Side-chain swaps in a nanobody against acylphosphatase

Target, acylphosphatase from Desulfovibrionaceae: MTKSFHCVVTGKVKGGNFQSWVMDTATNMGLTGWVRYLSDDKAEILLQGEMAQAMRFKRKMRDEAPLPEVQDIEHEIIEHDKSYDGFEMRG

Starting nanobody, numbered sequentially along the chain: QLQLVESGGGLVQAGGSMRLSCAASGTIDYYTMGWHRQAPGKQRELVAKIVLSFRDYDDSVKGRFTISRDNTKNTVYLQMNSLKVEDTAVYYCAAENIFDEDDFYWGQGTQVTVSS

Predicted complex (target, then binder):
Amino acid sequence: MTKSFHCVVTGKVKGGNFQSWVMDTATNMGLTGWVRYLSDDKAEILLQGEMAQAMRFKRKMRDEAPLPEVQDIEHEIIEHDKSYDGFEMRG
Amino acid sequence: QLQLVESGGGLVQAGGSMRLSCAASGTIDYYTMGWHRQAPGKQRELVAKIVLSFRDYDDSVKGRFTISRDNTKNTVYLQMNSLKVEDTAVYYCAAENIFDEDDFYWGQGTQVTVSS
């Protein structure tokens, strides 16, 4: 069983470099997983690695993400057998 | 393999309410569950989705429809209130594995007809 940090970001996530920023930031912090658009104003991010790093990623995203405004970030830690070797943008 | 069976559709007058159910053949804990609909001559469109504790809705149904689930019963619900004639469609349950986007399933659909 692998722990995954699942989060949903509410904000103006489309039209900029948001997904690229997420991939680069997560990779630099030793986190794997993926990011995708959930809707026009929401993105879904799944992170694997050290959960302390995933929490730091959440704080960094709130403070530094290339969005006009981060309105909300919700997270949940879940367990499953799937492990990711890298980080992927899923559109 | 995950099998999805919708139920609860039928005929209802405008302004009325209806609750759809989607029973899954296995655990839905790690699936994004959704309701889609397809009206005659239109493309299938997302109505509502639920993933873990998070819920999202198409603008056309916000405030009128509520998605929910009971993981102990492997069942997803769509409560539809203040129904309009334009809500008439076949409603499909969908499941997408959070960890494997290729692990995606559709139900057979249930007809909802809203009469004026």

All structures and binding outcomes here are computed predictions, with no experimental support.

1. The first mutant carries T32N in CDR1, where binder T32 only grazes target R36 and E44. With this swap, predicted engagement is greatly enhanced. N32 hydrogen-bonds to target E44, probably because its amide reaches farther than the threonine hydroxyl, and binder V51 and L52 settle against additional strand residues. This becomes the working design.

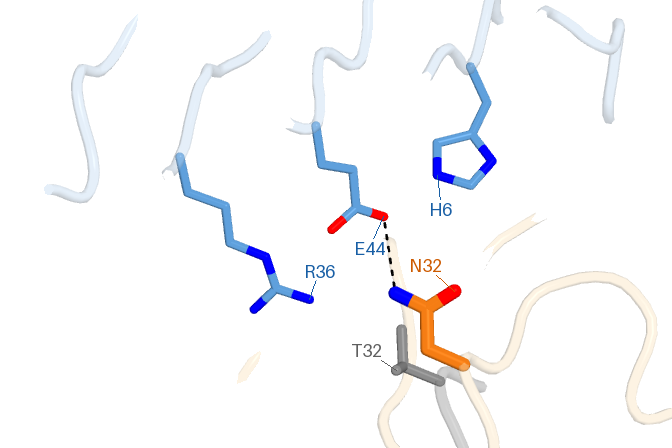
T32N near target H6, R36 and E44, with the old side chain gray, the new one orange and target residues blue. In every panel, a dashed line is a polar contact in that particular model; the discussion ignores those that don't recur across predictions.

2. V51R replaces a CDR2 valine resting against target V8, L38 and E44. The modelled complex is far weaker. No reliable binding arrangement emerges; arginine is probably too large for this partly hydrophobic spot, despite the nearby glutamate.

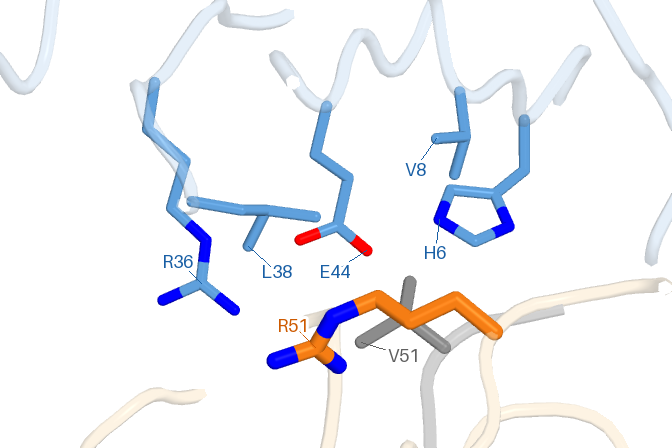
V51R near target V8, L38 and E44.

3. F54Y/I98L/F104Y alters binder F54, which touches target L38 and K42; binder I98, which touches target H6 and I78 and makes a backbone hydrogen bond to target W34; and binder F104, which lacks a steady contact. The mutant is predicted to fall far short of the working design. Y54 hydrogen-bonds to target K42 and Y104 stays unengaged, while L98 leans on target W34 but loses the backbone bond. That loss may matter, although no swap is isolated.

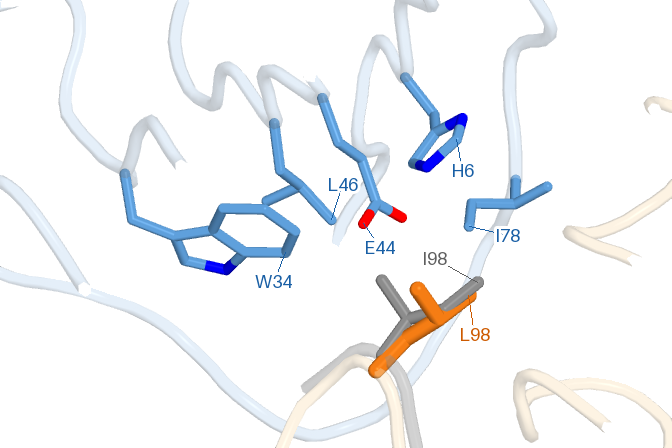
I98L near target H6, W34 and I78.

4. I98L/E101R changes the same isoleucine along with binder E101, which lies near the like-charged target E88. In short, the prediction is much worse. R101 forms a salt bridge with target E88 but approaches the positive target R90. L98 contacts target H6, W34 and L46, again without the backbone bond, a possible shared cause.

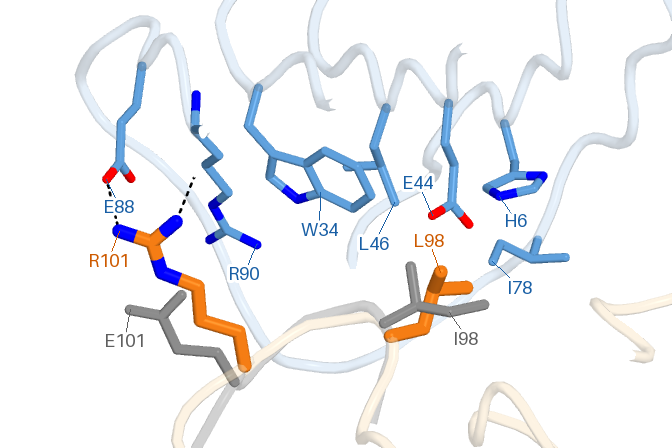
I98L/E101R near target H6, W34, E88 and R90.

5. F54Y/I98L revisits the binder residues facing target L38 and K42 and target H6, W34 and I78, respectively. Predicted affinity drops sharply, so the loss in mutant 3 does not require F104Y. Y54 again hydrogen-bonds to target K42. All three I98L mutants lose both the backbone bond to target W34 and the contact of binder V51 with target E44, suggesting that the binder sits less favorably overall.

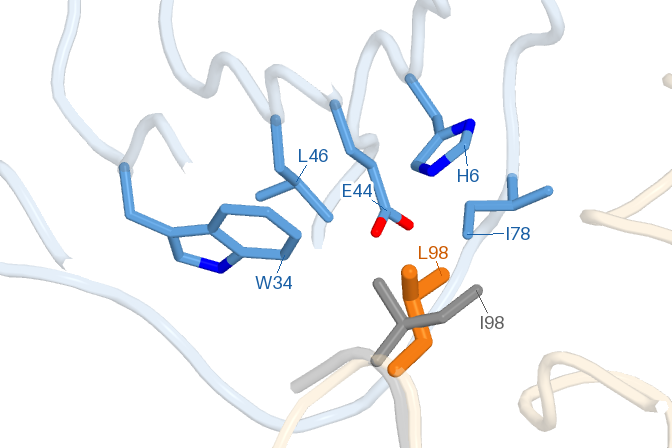
I98L near target H6, W34 and L46.

6. D29N/S53F changes binder D29, which skims target I78, and binder S53, which hydrogen-bonds to target E74 through both backbone and side chain. With these swaps, engagement is expected to be impaired. N29 remains peripheral, while F53 lies against target E74 with neither bond. A ring probably substitutes poorly for a hydroxyl beside this carboxylate, though the swaps are not separated.

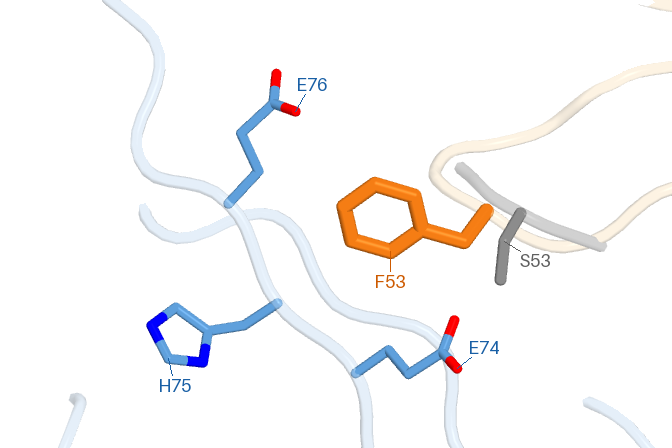
S53F near target E74, H75 and E76.

7. F99W/E101L alters two CDR3 residues. Binder F99 nestles among target S4, L46, I78, H80 and K82, and binder E101 neighbors target E88. The modelled complex is about as tight as before, and the working design stands. W99 keeps target L46 and I78 but loses the other packing partners, L101 meets target W34, R36 and R90, and binder D100 gains a salt bridge to target K82. Gains and losses may cancel.

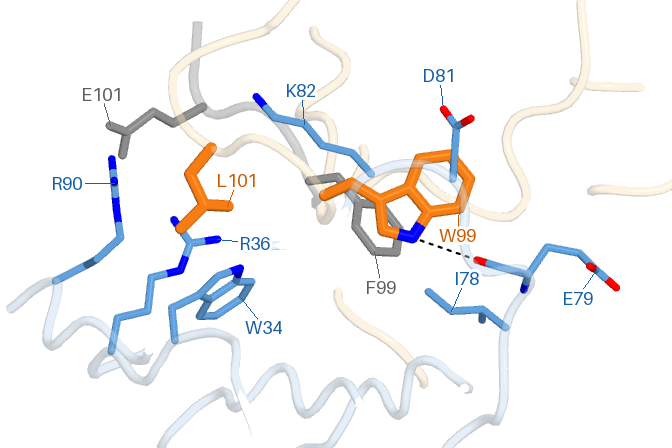
F99W/E101L near target W34, R36, I78, K82 and R90.

8. D29S/F54Y/I98F changes the peripheral binder D29, binder F54 beside target L38 and K42, and binder I98 beside target H6 and I78. The mutant is predicted to outbind the working design and replaces it. S29 stays marginal and Y54 keeps the same partners. F98 adds target L46 while retaining the backbone bond to target W34. Fuller packing with an undisturbed backbone is a plausible reason, but credit belongs to the set.

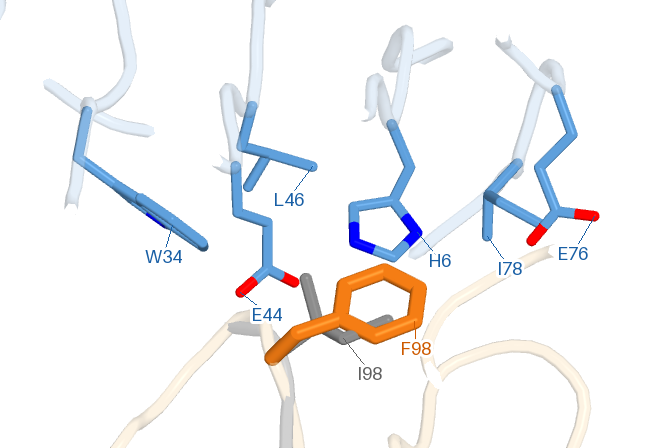
I98F near target H6, W34, L46 and I78.

9. L52I/F99L changes binder L52, which lies across target H6, C7, V8, E74 and E76, and binder F99 in its pocket around target L46. In a word, the prediction is worse. I52 keeps its partners and adds target H75, whereas L99 loses target S4, I78 and K82. The smaller leucine may underfill the pocket, although isoleucine's branching could also contribute.

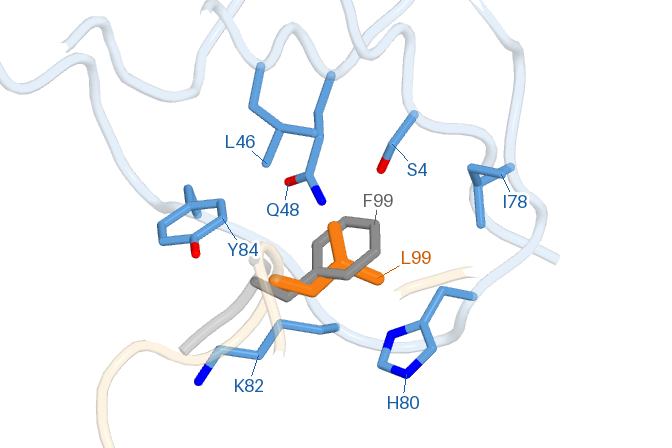
F99L near target S4, L46, I78, H80 and K82.

10. Y54R/F99Y replaces the binder ring against target L38 and K42 and adds a hydroxyl to the one against target L46 and H80. Predicted affinity falls steeply. No dependable pose is found, so contacts cannot explain the result. Repulsion from target K42 and burial of the hydroxyl are both possibilities.

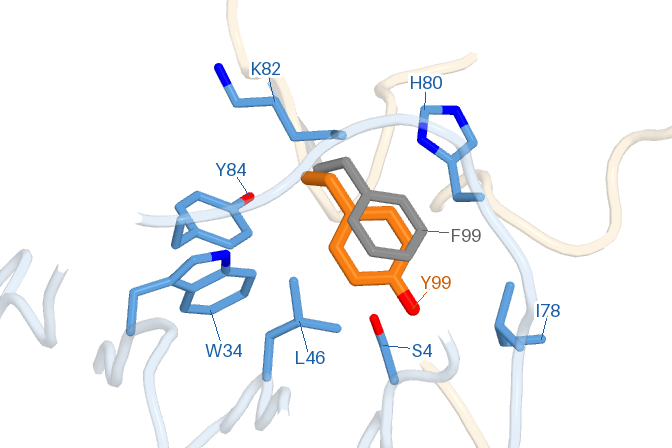
F99Y, laid onto the earlier design's pose, near target S4, L46 and H80.

11. Y30D replaces a CDR1 tyrosine that rests on target H80. If the binder takes on this swap, engagement is expected to be severely impaired. D30 hydrogen-bonds to the same histidine, but a small charged group apparently cannot make up for the lost nonpolar packing.

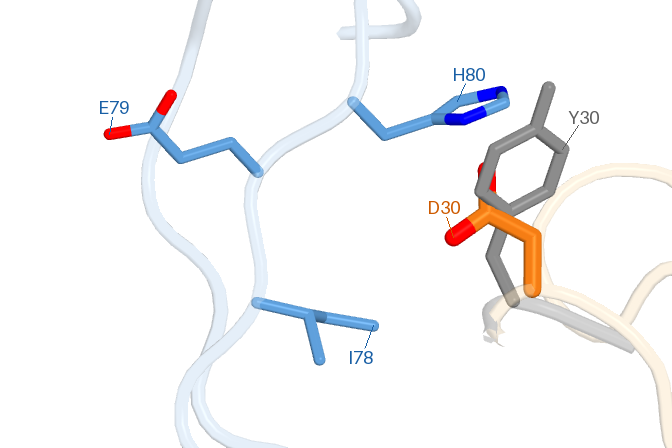
Y30D near target I78, E79 and H80.

12. Y30L/L52F changes that tyrosine at target H80 and the binder leucine spanning the target strands around H6 and E76. The computed complex is much weaker. It has no trustworthy pose; a rigid ring at binder position 52 might crowd the strands, but either swap could be responsible.

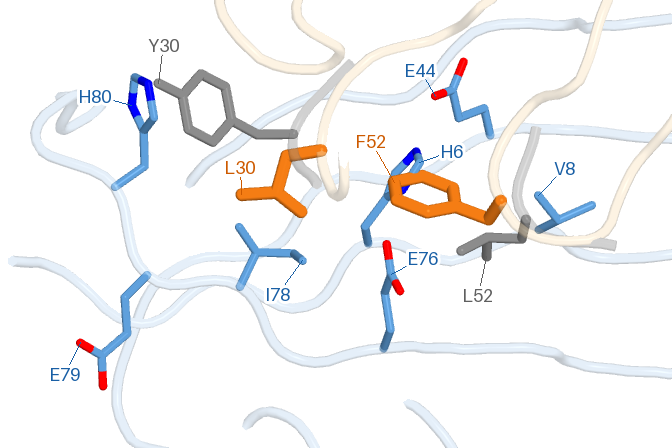
Y30L/L52F, laid onto the earlier design's pose, near target H6, V8, E76 and H80.

13. F99R replaces the binder ring surrounded by target S4, L46, I78, H80 and K82. This mutant is predicted to underperform the working design. R99 forms a salt bridge with target D81 and a hydrogen bond to the backbone of target E79, but of the original packing partners only I78 remains. The polar gains seem not to repay leaving the pocket.

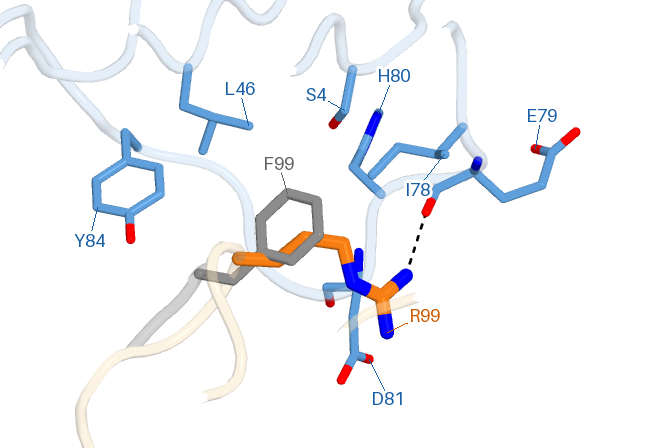
F99R near target L46, I78, E79 and D81.

14. Y30T/V51N puts small polar residues where the binder touches target H80 and target V8, L38 and E44, respectively. Put briefly, the prediction is far worse. The mutant has no well-defined placement, so lost hydrophobic packing at either site is only a conjecture.

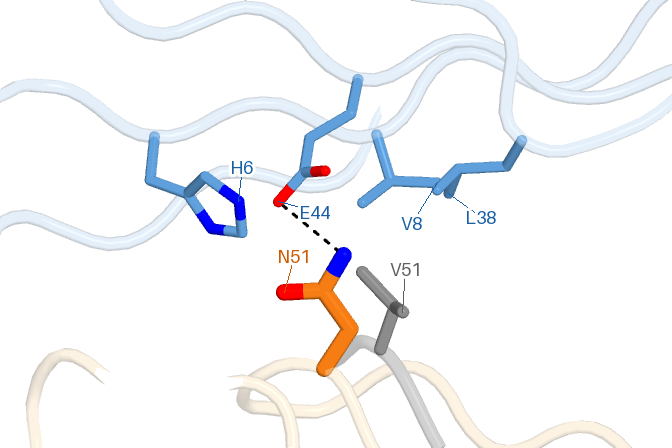
V51N near target H6, V8, L38 and E44.

15. E101R/F104Y changes binder E101, now lying against target R90, and the unengaged binder F104. Predicted affinity goes up, and both swaps enter the working design. R101 forms a salt bridge with target E88 while still touching the like-charged target R90, and binder F98 gains packing against target W34. Y104 makes no steady contact, so the bridge is the likelier cause, though unproven. In mutant 4, the accompanying I98L may have masked it.

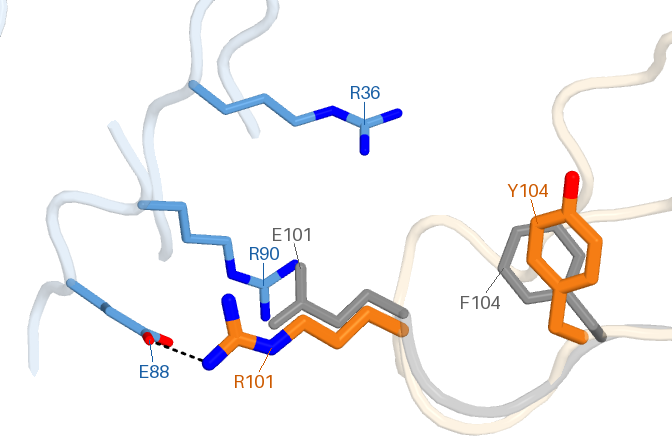
E101R/F104Y with target R36, E88 and R90.

16. Y30N/Y54E replaces the binder tyrosines against target H80 and against target L38 and K42. When both swaps are introduced, engagement is predicted to be strongly impaired. N30 merely brushes target E79 and D81. E54 pairs with target K42 but also approaches the acidic target D72 and E74. Lost packing and charge repulsion may both contribute.

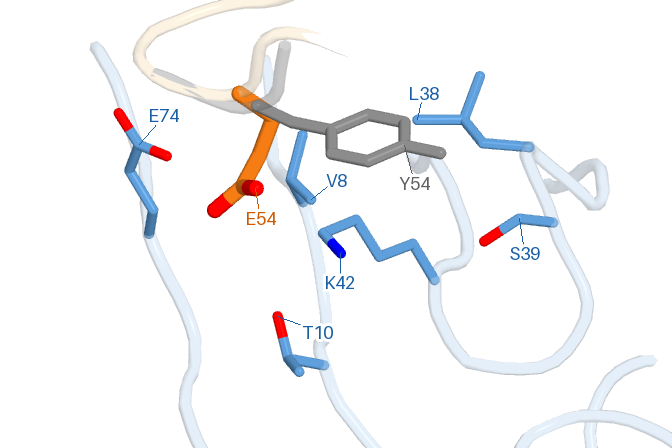
Y54E near target V8, L38, K42 and E74.

17. Y30P/F98L changes binder Y30, on target H80, and binder F98, on target H6, W34, L46 and I78. The modelled complex is tighter, and this becomes the working design. P30 rests against target I78. L98 touches target H6 and W34, keeps the backbone bond to W34, and gains one to target Y84 as binder F99 loses its own. Binder D100 forms a salt bridge with target K82. The earlier L98 mutants lacked the W34 bond, suggesting that loop placement matters more than side-chain size, although neither swap is tested alone.

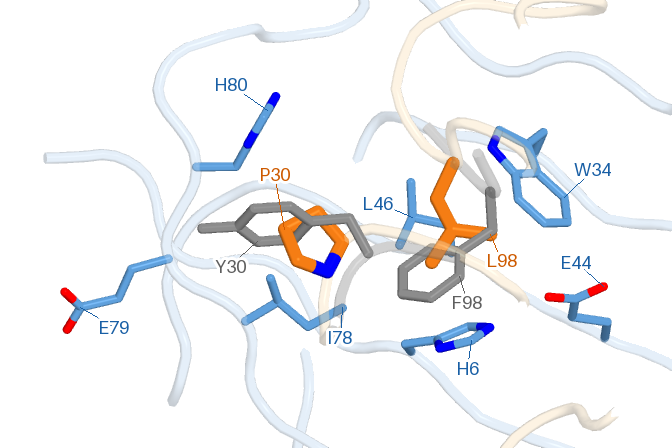
Y30P/F98L near target H6, W34, I78 and H80.

18. P30Y/N32T/Y104F restores three starting residues. Binder P30 touches target I78, binder N32 hydrogen-bonds to target E44, and binder Y104 has no steady partner. In sum, the prediction is much worse. Y30 returns to target H80, T32 loses the E44 bond, and binder V51 parts from target L38 and E44. Given mutant 1, removing the asparagine is the likeliest cause.

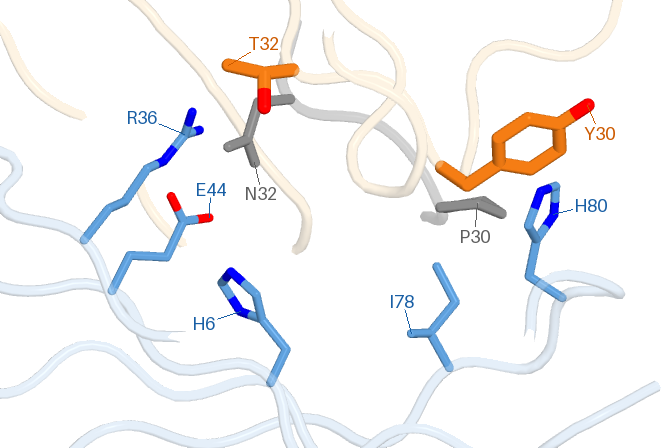
P30Y/N32T near target R36, E44, I78 and H80.

The best design overall is mutant 17, which carries D29S/Y30P/T32N/F54Y/I98L/E101R/F104Y and has a confidently modelled interface, predicted to bind far better than the start.

Its sequence: QLQLVESGGGLVQAGGSMRLSCAASGTISPYNMGWHRQAPGKQRELVAKIVLSYRDYDDSVKGRFTISRDNTKNTVYLQMNSLKVEDTAVYYCAAENLFDRDDYYWGQGTQVTVSS

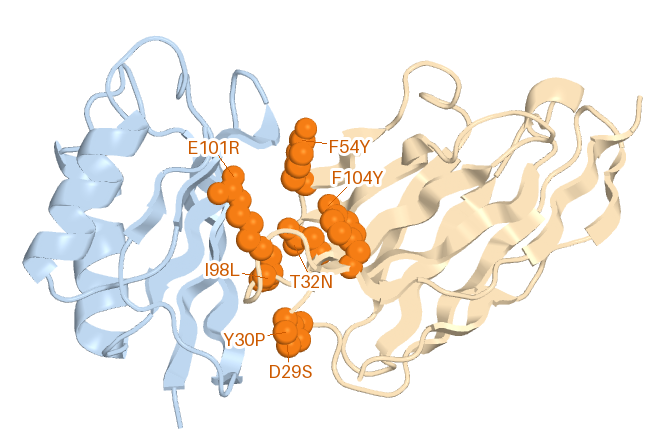
The final complex, with the target pale blue, the binder pale orange and side chains that differ from the start as orange spheres.

The predictions favor a binder that covers the target's strands with fitted nonpolar side chains, held in place by hydrogen bonds. The clearest preference is asparagine at binder position 32, bonded to target E44. In CDR2 they favor compact V51, L52 across the strands, S53 bonded to target E74, and an aromatic residue at 54 against target L38 and K42. Binder position 30 suits proline or tyrosine, against target I78 or H80.

In CDR3 they favor a hydrophobic residue at 98 that preserves the backbone bond to target W34, and phenylalanine at 99, with tryptophan tolerated alongside E101L. Binder E96, D100 and R101 complement target R36, K82 and E88, although the first two are never varied.

Swaps made alone argue against arginine at binder positions 51 and 99 and aspartate at 30. Combined swaps argue more tentatively against charge at 54, phenylalanine at 52 or 53, and small polar residues at 30 or 51. Above all, the predictions discourage trading well-fitted packing for a new salt bridge or hydrogen bond.